# Fitting a minibinder to an ArsR-type helix-turn-helix protein

How do you cover a surface that is partly oily and partly charged? The site on our target, a bacterial HTH arsR-type domain-containing protein, is mostly helical, with an exposed phenylalanine among lysines, an arginine, a histidine, serines and acidic residues. A binder must fit around the ring and accommodate its polar neighbors, which give up water when covered.

The target sequence: MQQHATDTRLSADQASSLLKALADPTRQRILLQLGKGERCVCDLTSDLDLAQSKLSFHLRVLKESGLVSDRQSGRWIYYRLEPLMIRDLETWLSDLRRHCSTAAAPCCD

The starting binder, 85 residues long: GLSIEQMNAEFEELYDDVKDSSPEDQAIAFKIFIEFFAEQGYTGEADVAEFAEGLSEDQKALILEVLRENEFEGELYDLFIKYLQ

Here is the predicted structure of the unmutated complex.
């Protein structure tokens, strides 16, 4: 075993879940807003001009993927981007790029 | 709260986002919508009937299929199934 597993490495299933969560234009708009800092649901609805149930659906998908988390303060719900999950995905992608230049072993005959 | 006409507009935006999504995402989306519908105070047969009249045939077909495949429990889900047929 050349490479020990690290706690930050995503499995293929975890990476697939994150990639599916990112692969939606509405979720990308939400993530860009949350990249600027924590936001309440009311501000997200207004700033993105989204129907409330549409926003709630996409936030649910993002939360289940681990890309965002929420907290409740009184009657208000706040969402934030999880930067460690983003970093884990960056690492996963970097590992793909790092190995892609390795030449194939000679083919067996 | 939102009028039934505004609930139709809410549904249309959600439908457009999820009509080509996985069955699992469609189930999540439509469960969220029906819960939101109830939160606006719409729980009666007349409310659901009026809402259903504002939907296209494609919209009705999809949400009906999702509701039938996922066995959601509650009177409101039963009313949706009844009036989306």

All structures and effects here come from computational predictions of the interface, not from measurements. Each candidate edits the best design so far and is compared with it.

## Candidate 1: D17E/S22D

Q: What does D17E/S22D do, lengthening an acid on the binder's first helix and adding another in a loop?

A: It is expected to enhance affinity. Binder D17 already forms a salt bridge with target K54 and a hydrogen bond with target H58. The longer E17 keeps both, packs against H58 and hydrogen bonds to target T26, though it also nears the like charge of target D24. In the loop, S22 has no consistent partner, whereas D22 pairs with target K20.

Nearby, binder E13 gains a salt bridge to K54. Either edit could account for the improvement, and both carry forward.

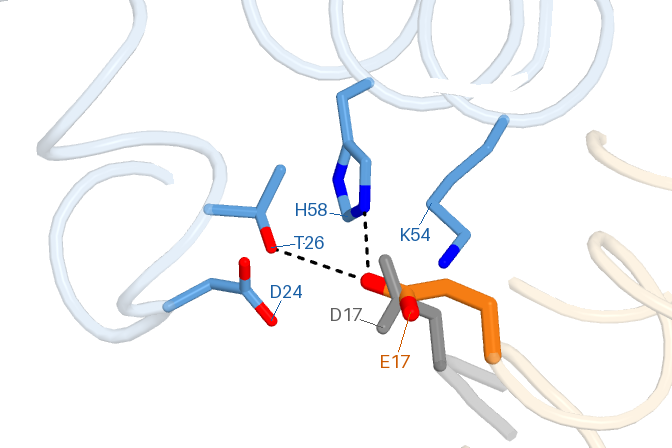
D17E beside target D24, T26, K54 and H58, with the old side chain in gray, the new one in orange and target residues in blue. In every panel, a dashed line is a polar contact in that particular model; the text counts only contacts that most of the models share.

## Candidate 2: L14I/A29V

Q: How does L14I/A29V fare, with a branched side chain placed on each of two binder helices?

A: Affinity is expected to fall sharply. Binder L14 rests against target S53 and F57, and binder A29 also touches F57, but the variant cannot be placed with confidence. Isoleucine and valine branch next to the backbone, which may crowd the ring or strain the helices. Neither edit is kept.

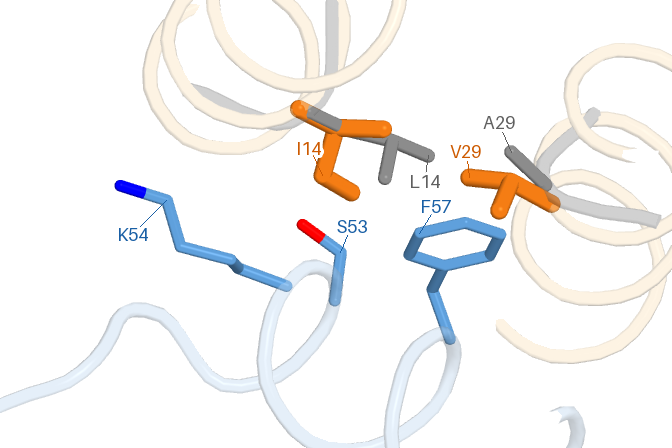
L14I/A29V overlaid on the earlier design's pose, near target S53, K54 and F57.

## Candidate 3: E13G

Q: What happens when E13G removes a side chain from the first helix?

A: The edit is expected to reduce affinity. Binder E13 lies against target A51 and forms a salt bridge with K54, while glycine only grazes K54. Binder E10 also loses some of its contacts with target Q52 and S53. Lost packing, lost charge and a more flexible helix are all plausible causes. E13 stays for now.

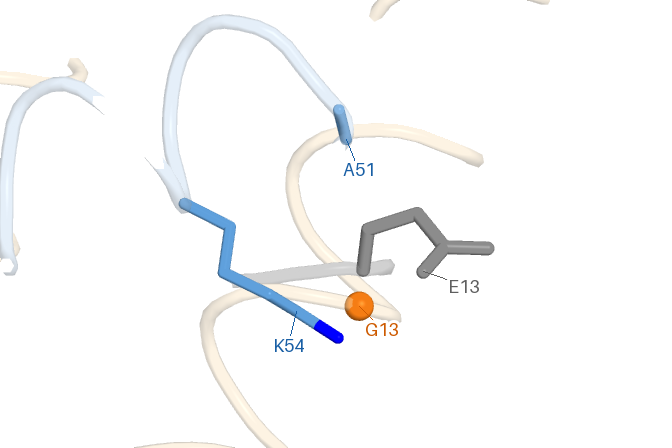
E13G next to target A51 and K54.

## Candidate 4: E17N/I32G

Q: What comes of E17N/I32G, a shorter, neutral residue on the first helix and a glycine on the second?

A: A large reduction in affinity is expected. Binder N17 still contacts target K54 and H58, but the salt bridge and the hydrogen bond to T26 are gone. Binder E13 loses its bridge to K54 too. Where I32 packs against target S56 and R60, glycine scarcely reaches R60. A new contact between binder F33 and target S53 apparently cannot compensate, and the pair is dropped.

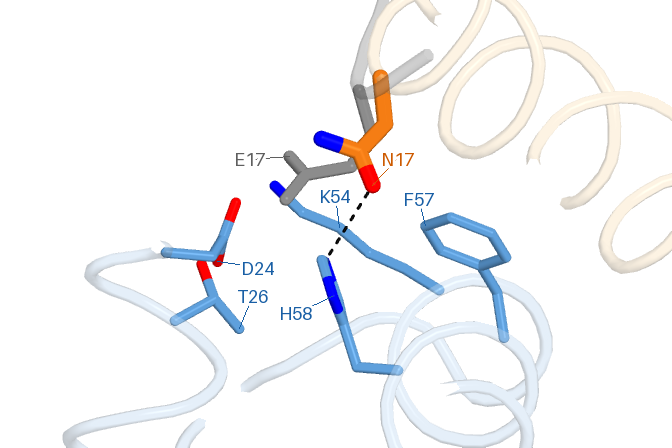
E17N among target D24, T26, K54, F57 and H58.

## Candidate 5: E17K/D22S

Q: Where does E17K/D22S lead, reversing one charge and restoring the loop's serine?

A: It is expected to reduce affinity greatly. No reliable binding arrangement emerges. The edits remove the binder acids that pair with target K54 and K20, and a lysine at 17 would probably repel K54, however well it might suit target D24. Both acids remain.

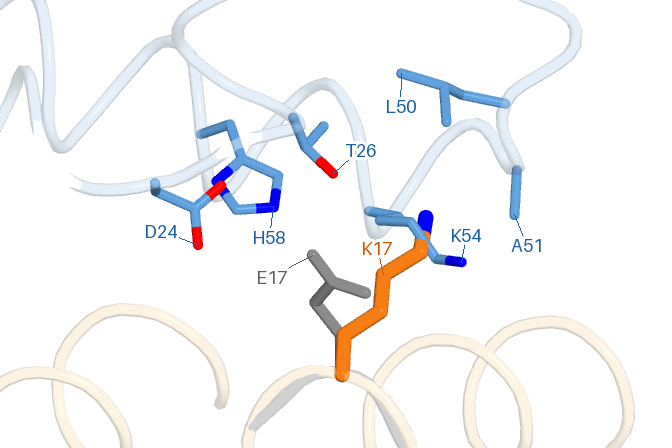
E17K superimposed on the earlier pose, with target D24, T26, K54 and H58 among its surroundings.

## Candidate 6: D22P/A29M

Q: What is the effect of D22P/A29M, a proline in the loop and a longer side chain on the second helix?

A: We expect much lower affinity. The model is unsure where this binder sits. Proline cannot replace binder D22's salt bridge to target K20 and restricts the backbone, while methionine may not fit where A29 meets target F57. Either could be responsible, and neither is adopted.

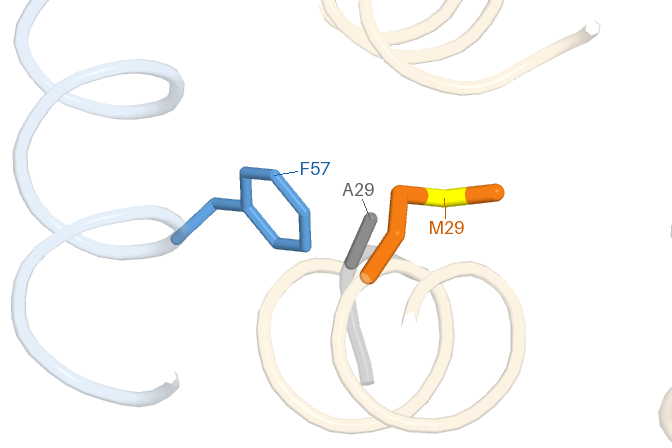
A29M beside target F57.

## Candidate 7: A29D

Q: How does the second helix respond to A29D alone?

A: This edit is expected to reduce affinity severely. The prediction no longer settles on a trustworthy complex. Binder A29 offers target F57 a small nonpolar surface, whereas aspartate is larger and charged, and probably costly to strip of water against the ring. Alanine stays.

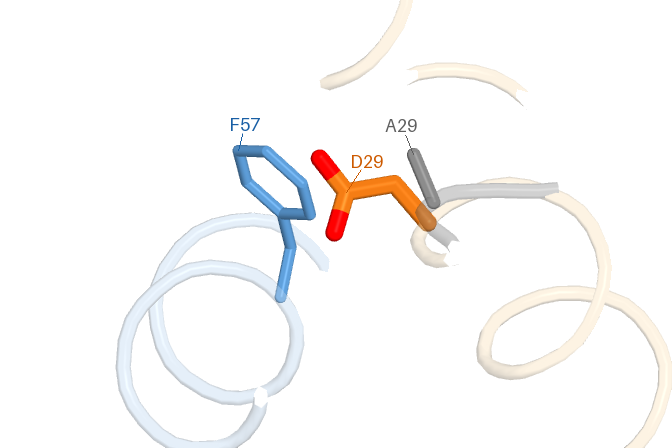
A29D laid onto the earlier design's pose, next to target F57.

## Candidate 8: L14S/I28Y

Q: What follows from L14S/I28Y, shrinking one nonpolar side chain and enlarging another?

A: Expected affinity drops steeply. Binder L14 and I28 both contact target F57, and I28 also lies against target R60. With the variant's position uncertain, we can only infer that serine leaves the ring uncovered, that tyrosine is too bulky, or both. The edits are discarded.

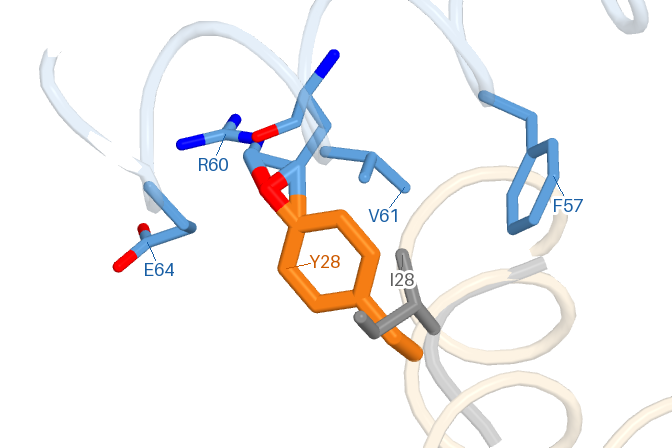
I28Y near target F57, R60, V61 and E64.

## Candidate 9: L14F/E17I

Q: What does L14F/E17I do, putting an aromatic ring at 14 and a nonpolar side chain at 17?

A: The pair is expected to reduce affinity by a wide margin. It yields no dependable docking. Phenylalanine may not fit the binder leucine's place against target S53 and F57. Isoleucine, meanwhile, can make neither E17's salt bridge to target K54 nor its hydrogen bonds to T26 and H58. The best design so far stands.

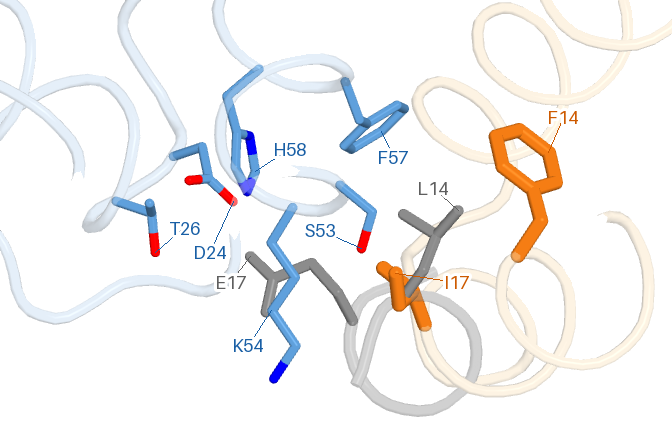
L14F/E17I with target D24, T26, S53, K54, F57 and H58.

## Candidate 10: E10Y/E17Q

Q: What happens when E10Y/E17Q replaces two glutamates on the first helix?

A: Far weaker affinity is expected. The binder's placement becomes unreliable. Binder E10 hydrogen bonds to the backbone of target Q52 and S53 and to the S53 side chain, a geometry that tyrosine is unlikely to match. Glutamine at 17 also gives up the charge facing target K54. The two effects cannot be separated here, and both glutamates stay.

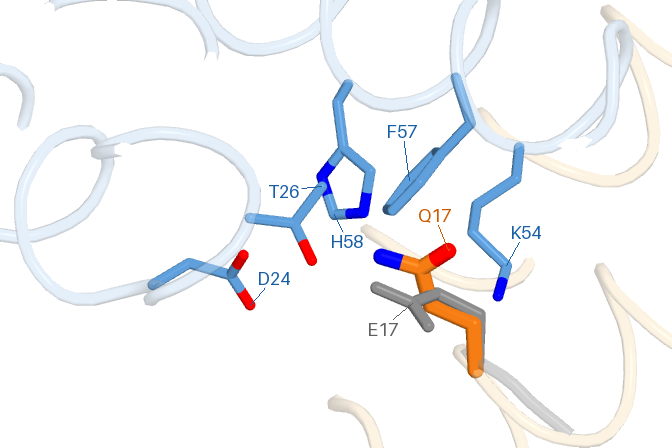
E17Q overlaid on the earlier pose, among target D24, T26, K54, F57 and H58.

## Candidate 11: L14V

Q: How much does L14V, the loss of a single carbon and a shift in branching, matter?

A: It is expected to reduce affinity dramatically. Binder V14 still touches target S53 but no longer reaches F57, and binder E10 loses some of its contacts with target Q52 and S53. Given the earlier candidates with isoleucine, serine and phenylalanine here, the position seems to call for leucine's particular length and shape. L14 is retained.

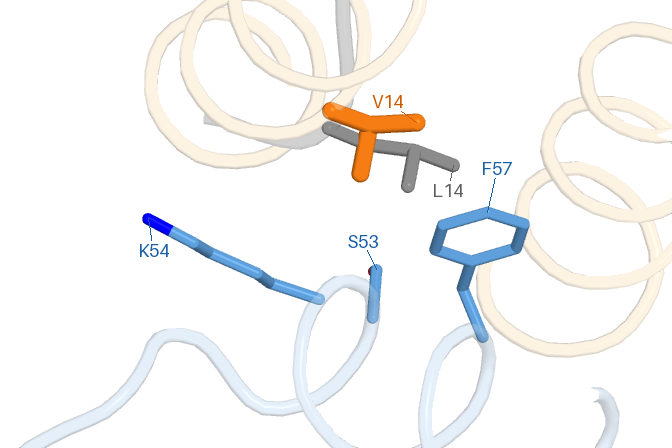
L14V beside target S53, K54 and F57.

## Candidate 12: L2F/E13I

Q: What comes of L2F/E13I, with a ring near the binder's N-terminus and a nonpolar residue on the first helix?

A: Together they are expected to enhance affinity. Binder I13 gives up the salt bridge to target K54 but packs against both A51 and K54, whose long stem is itself nonpolar. Binder E10 shifts its packing from target Q52 to S53. F2, like the leucine before it, only brushes Q52.

The contacts point toward position 13, although it is not changed in isolation. Alongside the glycine result, this suggests that packing matters more there than charge. Both edits join the best design so far.

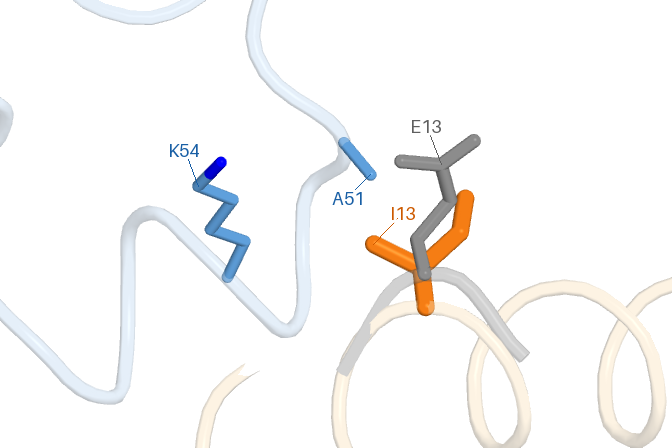
E13I against target A51 and K54.

## Candidate 13: E10V/E24I

Q: How does E10V/E24I fare, swapping an acid on each helix for a branched nonpolar residue?

A: We expect a major loss of affinity. No convincing complex is predicted. Valine cannot make the side-chain hydrogen bonds that binder E10 offers around target Q52 and S53. Binder E24 has only marginal contact with target K20, so position 10 is the likelier, though unproven, cause. Neither edit goes forward.

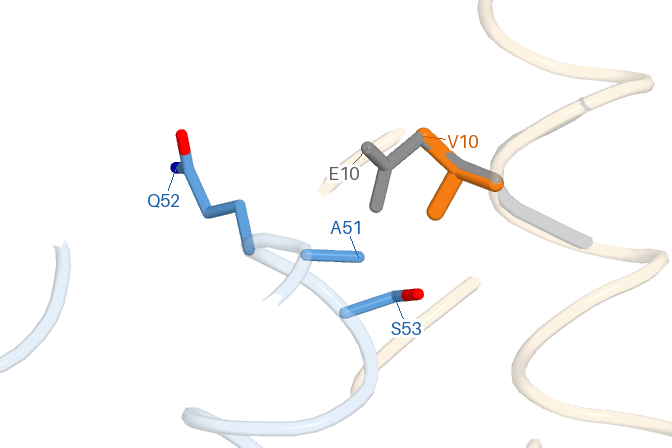
E10V placed on the earlier design's pose, near target A51, Q52 and S53.

## Candidate 14: E17Q

Q: What does E17Q do by itself, keeping the side chain's shape and removing its charge?

A: Affinity is expected to be greatly reduced. Binder Q17 still packs against target F57 and H58 and hydrogen bonds to H58, but a neutral hydrogen bond replaces the salt bridge and packing with K54. Relief from the like charge of target D24 is evidently not enough.

This is the clearest sign that the negative charge matters, and it fits the candidates carrying asparagine, lysine and isoleucine here. E17 stays.

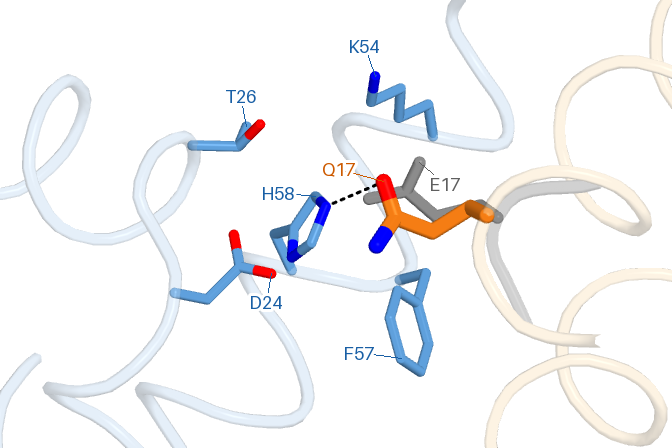
E17Q surrounded by target D24, T26, K54, F57 and H58.

## Candidate 15: I32T

Q: What is the effect of I32T, a smaller and more polar residue on the second helix?

A: Threonine is expected to enhance affinity. Binder I32 packs against target S56 and R60, while T32 keeps only S56, so the contacts do not explain the gain. Perhaps a compact polar group suits this serine and arginine neighborhood better. The earlier glycine, though paired with another edit, cautions against assuming that smaller is always better. T32 is carried forward.

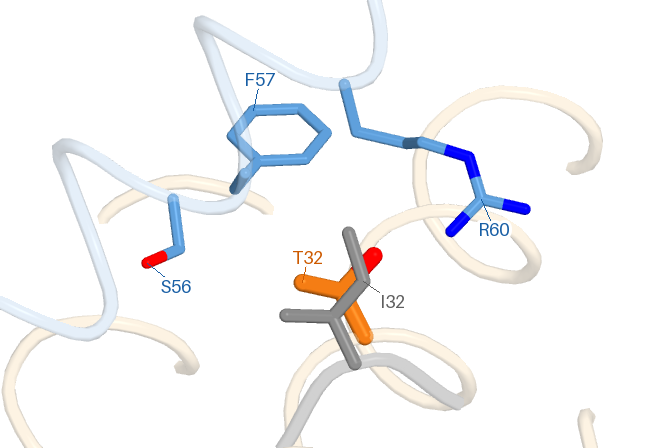
I32T near target S56, F57 and R60.

## Candidate 16: E10A/F36Y

Q: Where does E10A/F36Y lead, trimming a glutamate and adding a hydroxyl to a ring?

A: It is expected to reduce affinity drastically. The model cannot position the variant with any certainty. Both binder residues sit by target Q52: alanine removes E10's side-chain hydrogen bonds, and the hydroxyl may disturb F36's packing against that glutamine. Their shares are unknown, and both are set aside.

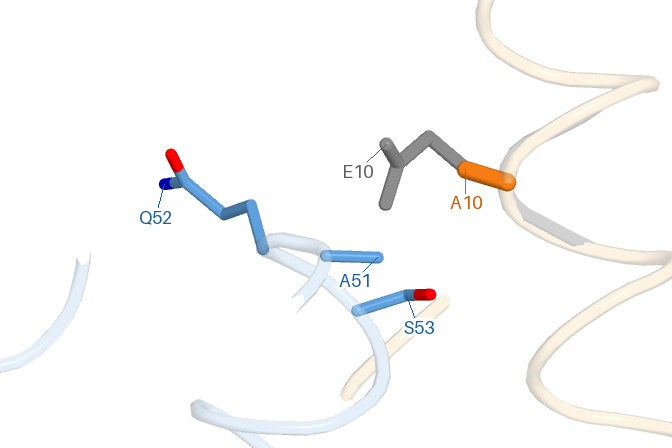
E10A superimposed on the earlier pose, beside target A51, Q52 and S53.

## Candidate 17: E10Q/A29V

Q: What follows from E10Q/A29V, an amide at 10 and a valine at 29?

A: Expected affinity is far lower. The binding geometry is again uncertain. Glutamine can hydrogen bond, but may accept bonds from the backbone of target Q52 and S53 less well than binder E10's carboxylate. Valine may crowd target F57, and since it also appears in candidate 2, the charge at 10 cannot be singled out. The pair is not kept.

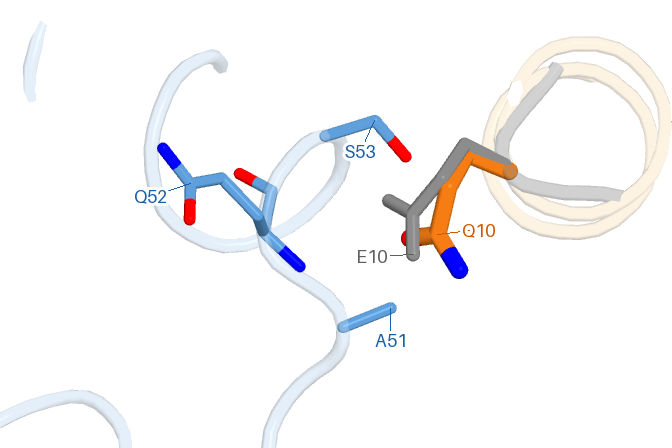
E10Q laid over the earlier pose, with target A51, Q52 and S53.

## Candidate 18: A29S/E35V

Q: What happens with A29S/E35V, adding a hydroxyl and removing an acid along the second helix?

A: A steep reduction in affinity is expected. The variant has no well-supported position on the target. Serine puts a polar group where binder A29 meets target F57, and valine removes binder E35's salt bridge to target R60. Either could matter, and both edits are left behind.

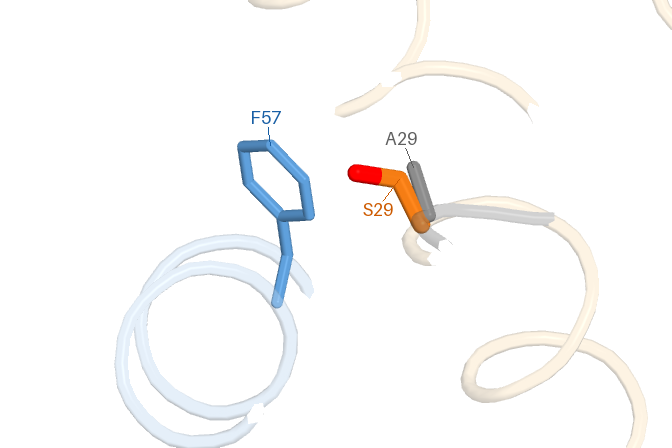
A29S overlaid on the earlier design's pose, next to target F57.

## What this target wants from a binder

The best design overall comes from candidate 15 and carries L2F/E13I/D17E/S22D/I32T. Its interface is predicted with confidence, and its expected affinity is far higher than the starting binder's.

The final sequence: GFSIEQMNAEFEILYDEVKDSDPEDQAIAFKTFIEFFAEQGYTGEADVAEFAEGLSEDQKALILEVLRENEFEGELYDLFIKYLQ

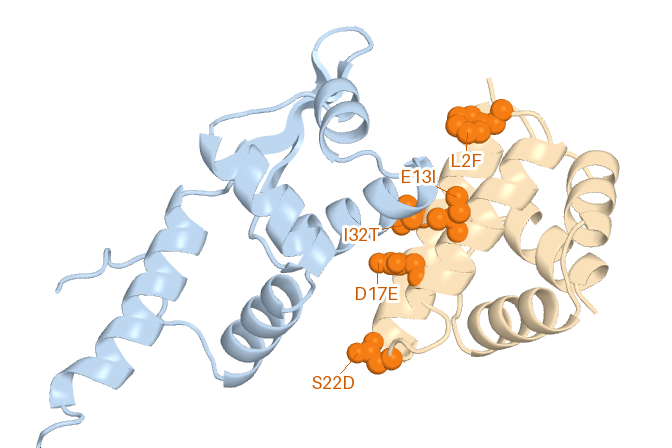
The final complex, with the target in pale blue, the binder in pale orange and side chains that differ from the start as orange spheres.

The predictions favor a close-fitting, largely nonpolar cradle for target F57, formed by binder L14, V18, I28 and A29, with help from E17 and D25. Leucine at 14 and a small, uncharged residue at 29 are each supported by a single-edit comparison.

Around that cradle, they favor acids facing the target's basic residues. Binder E17, pairing with target K54 and hydrogen bonding to H58, has the strongest evidence. Binder D22, E24 and D25 pair with target K20, and E35 with R60, though none is tested alone. Binder E10 hydrogen bonds to target Q52 and S53, and every candidate replacing it fares much worse, always with a second edit.

At the edges, the models favor a side chain at binder position 13 that can pack against target A51 and K54, such as isoleucine, and threonine at 32 beside target S56. They argue against glycine at 13, a shorter side chain at 14, removing or reversing the charge at 17, and placing an acid, or probably extra bulk, at 29.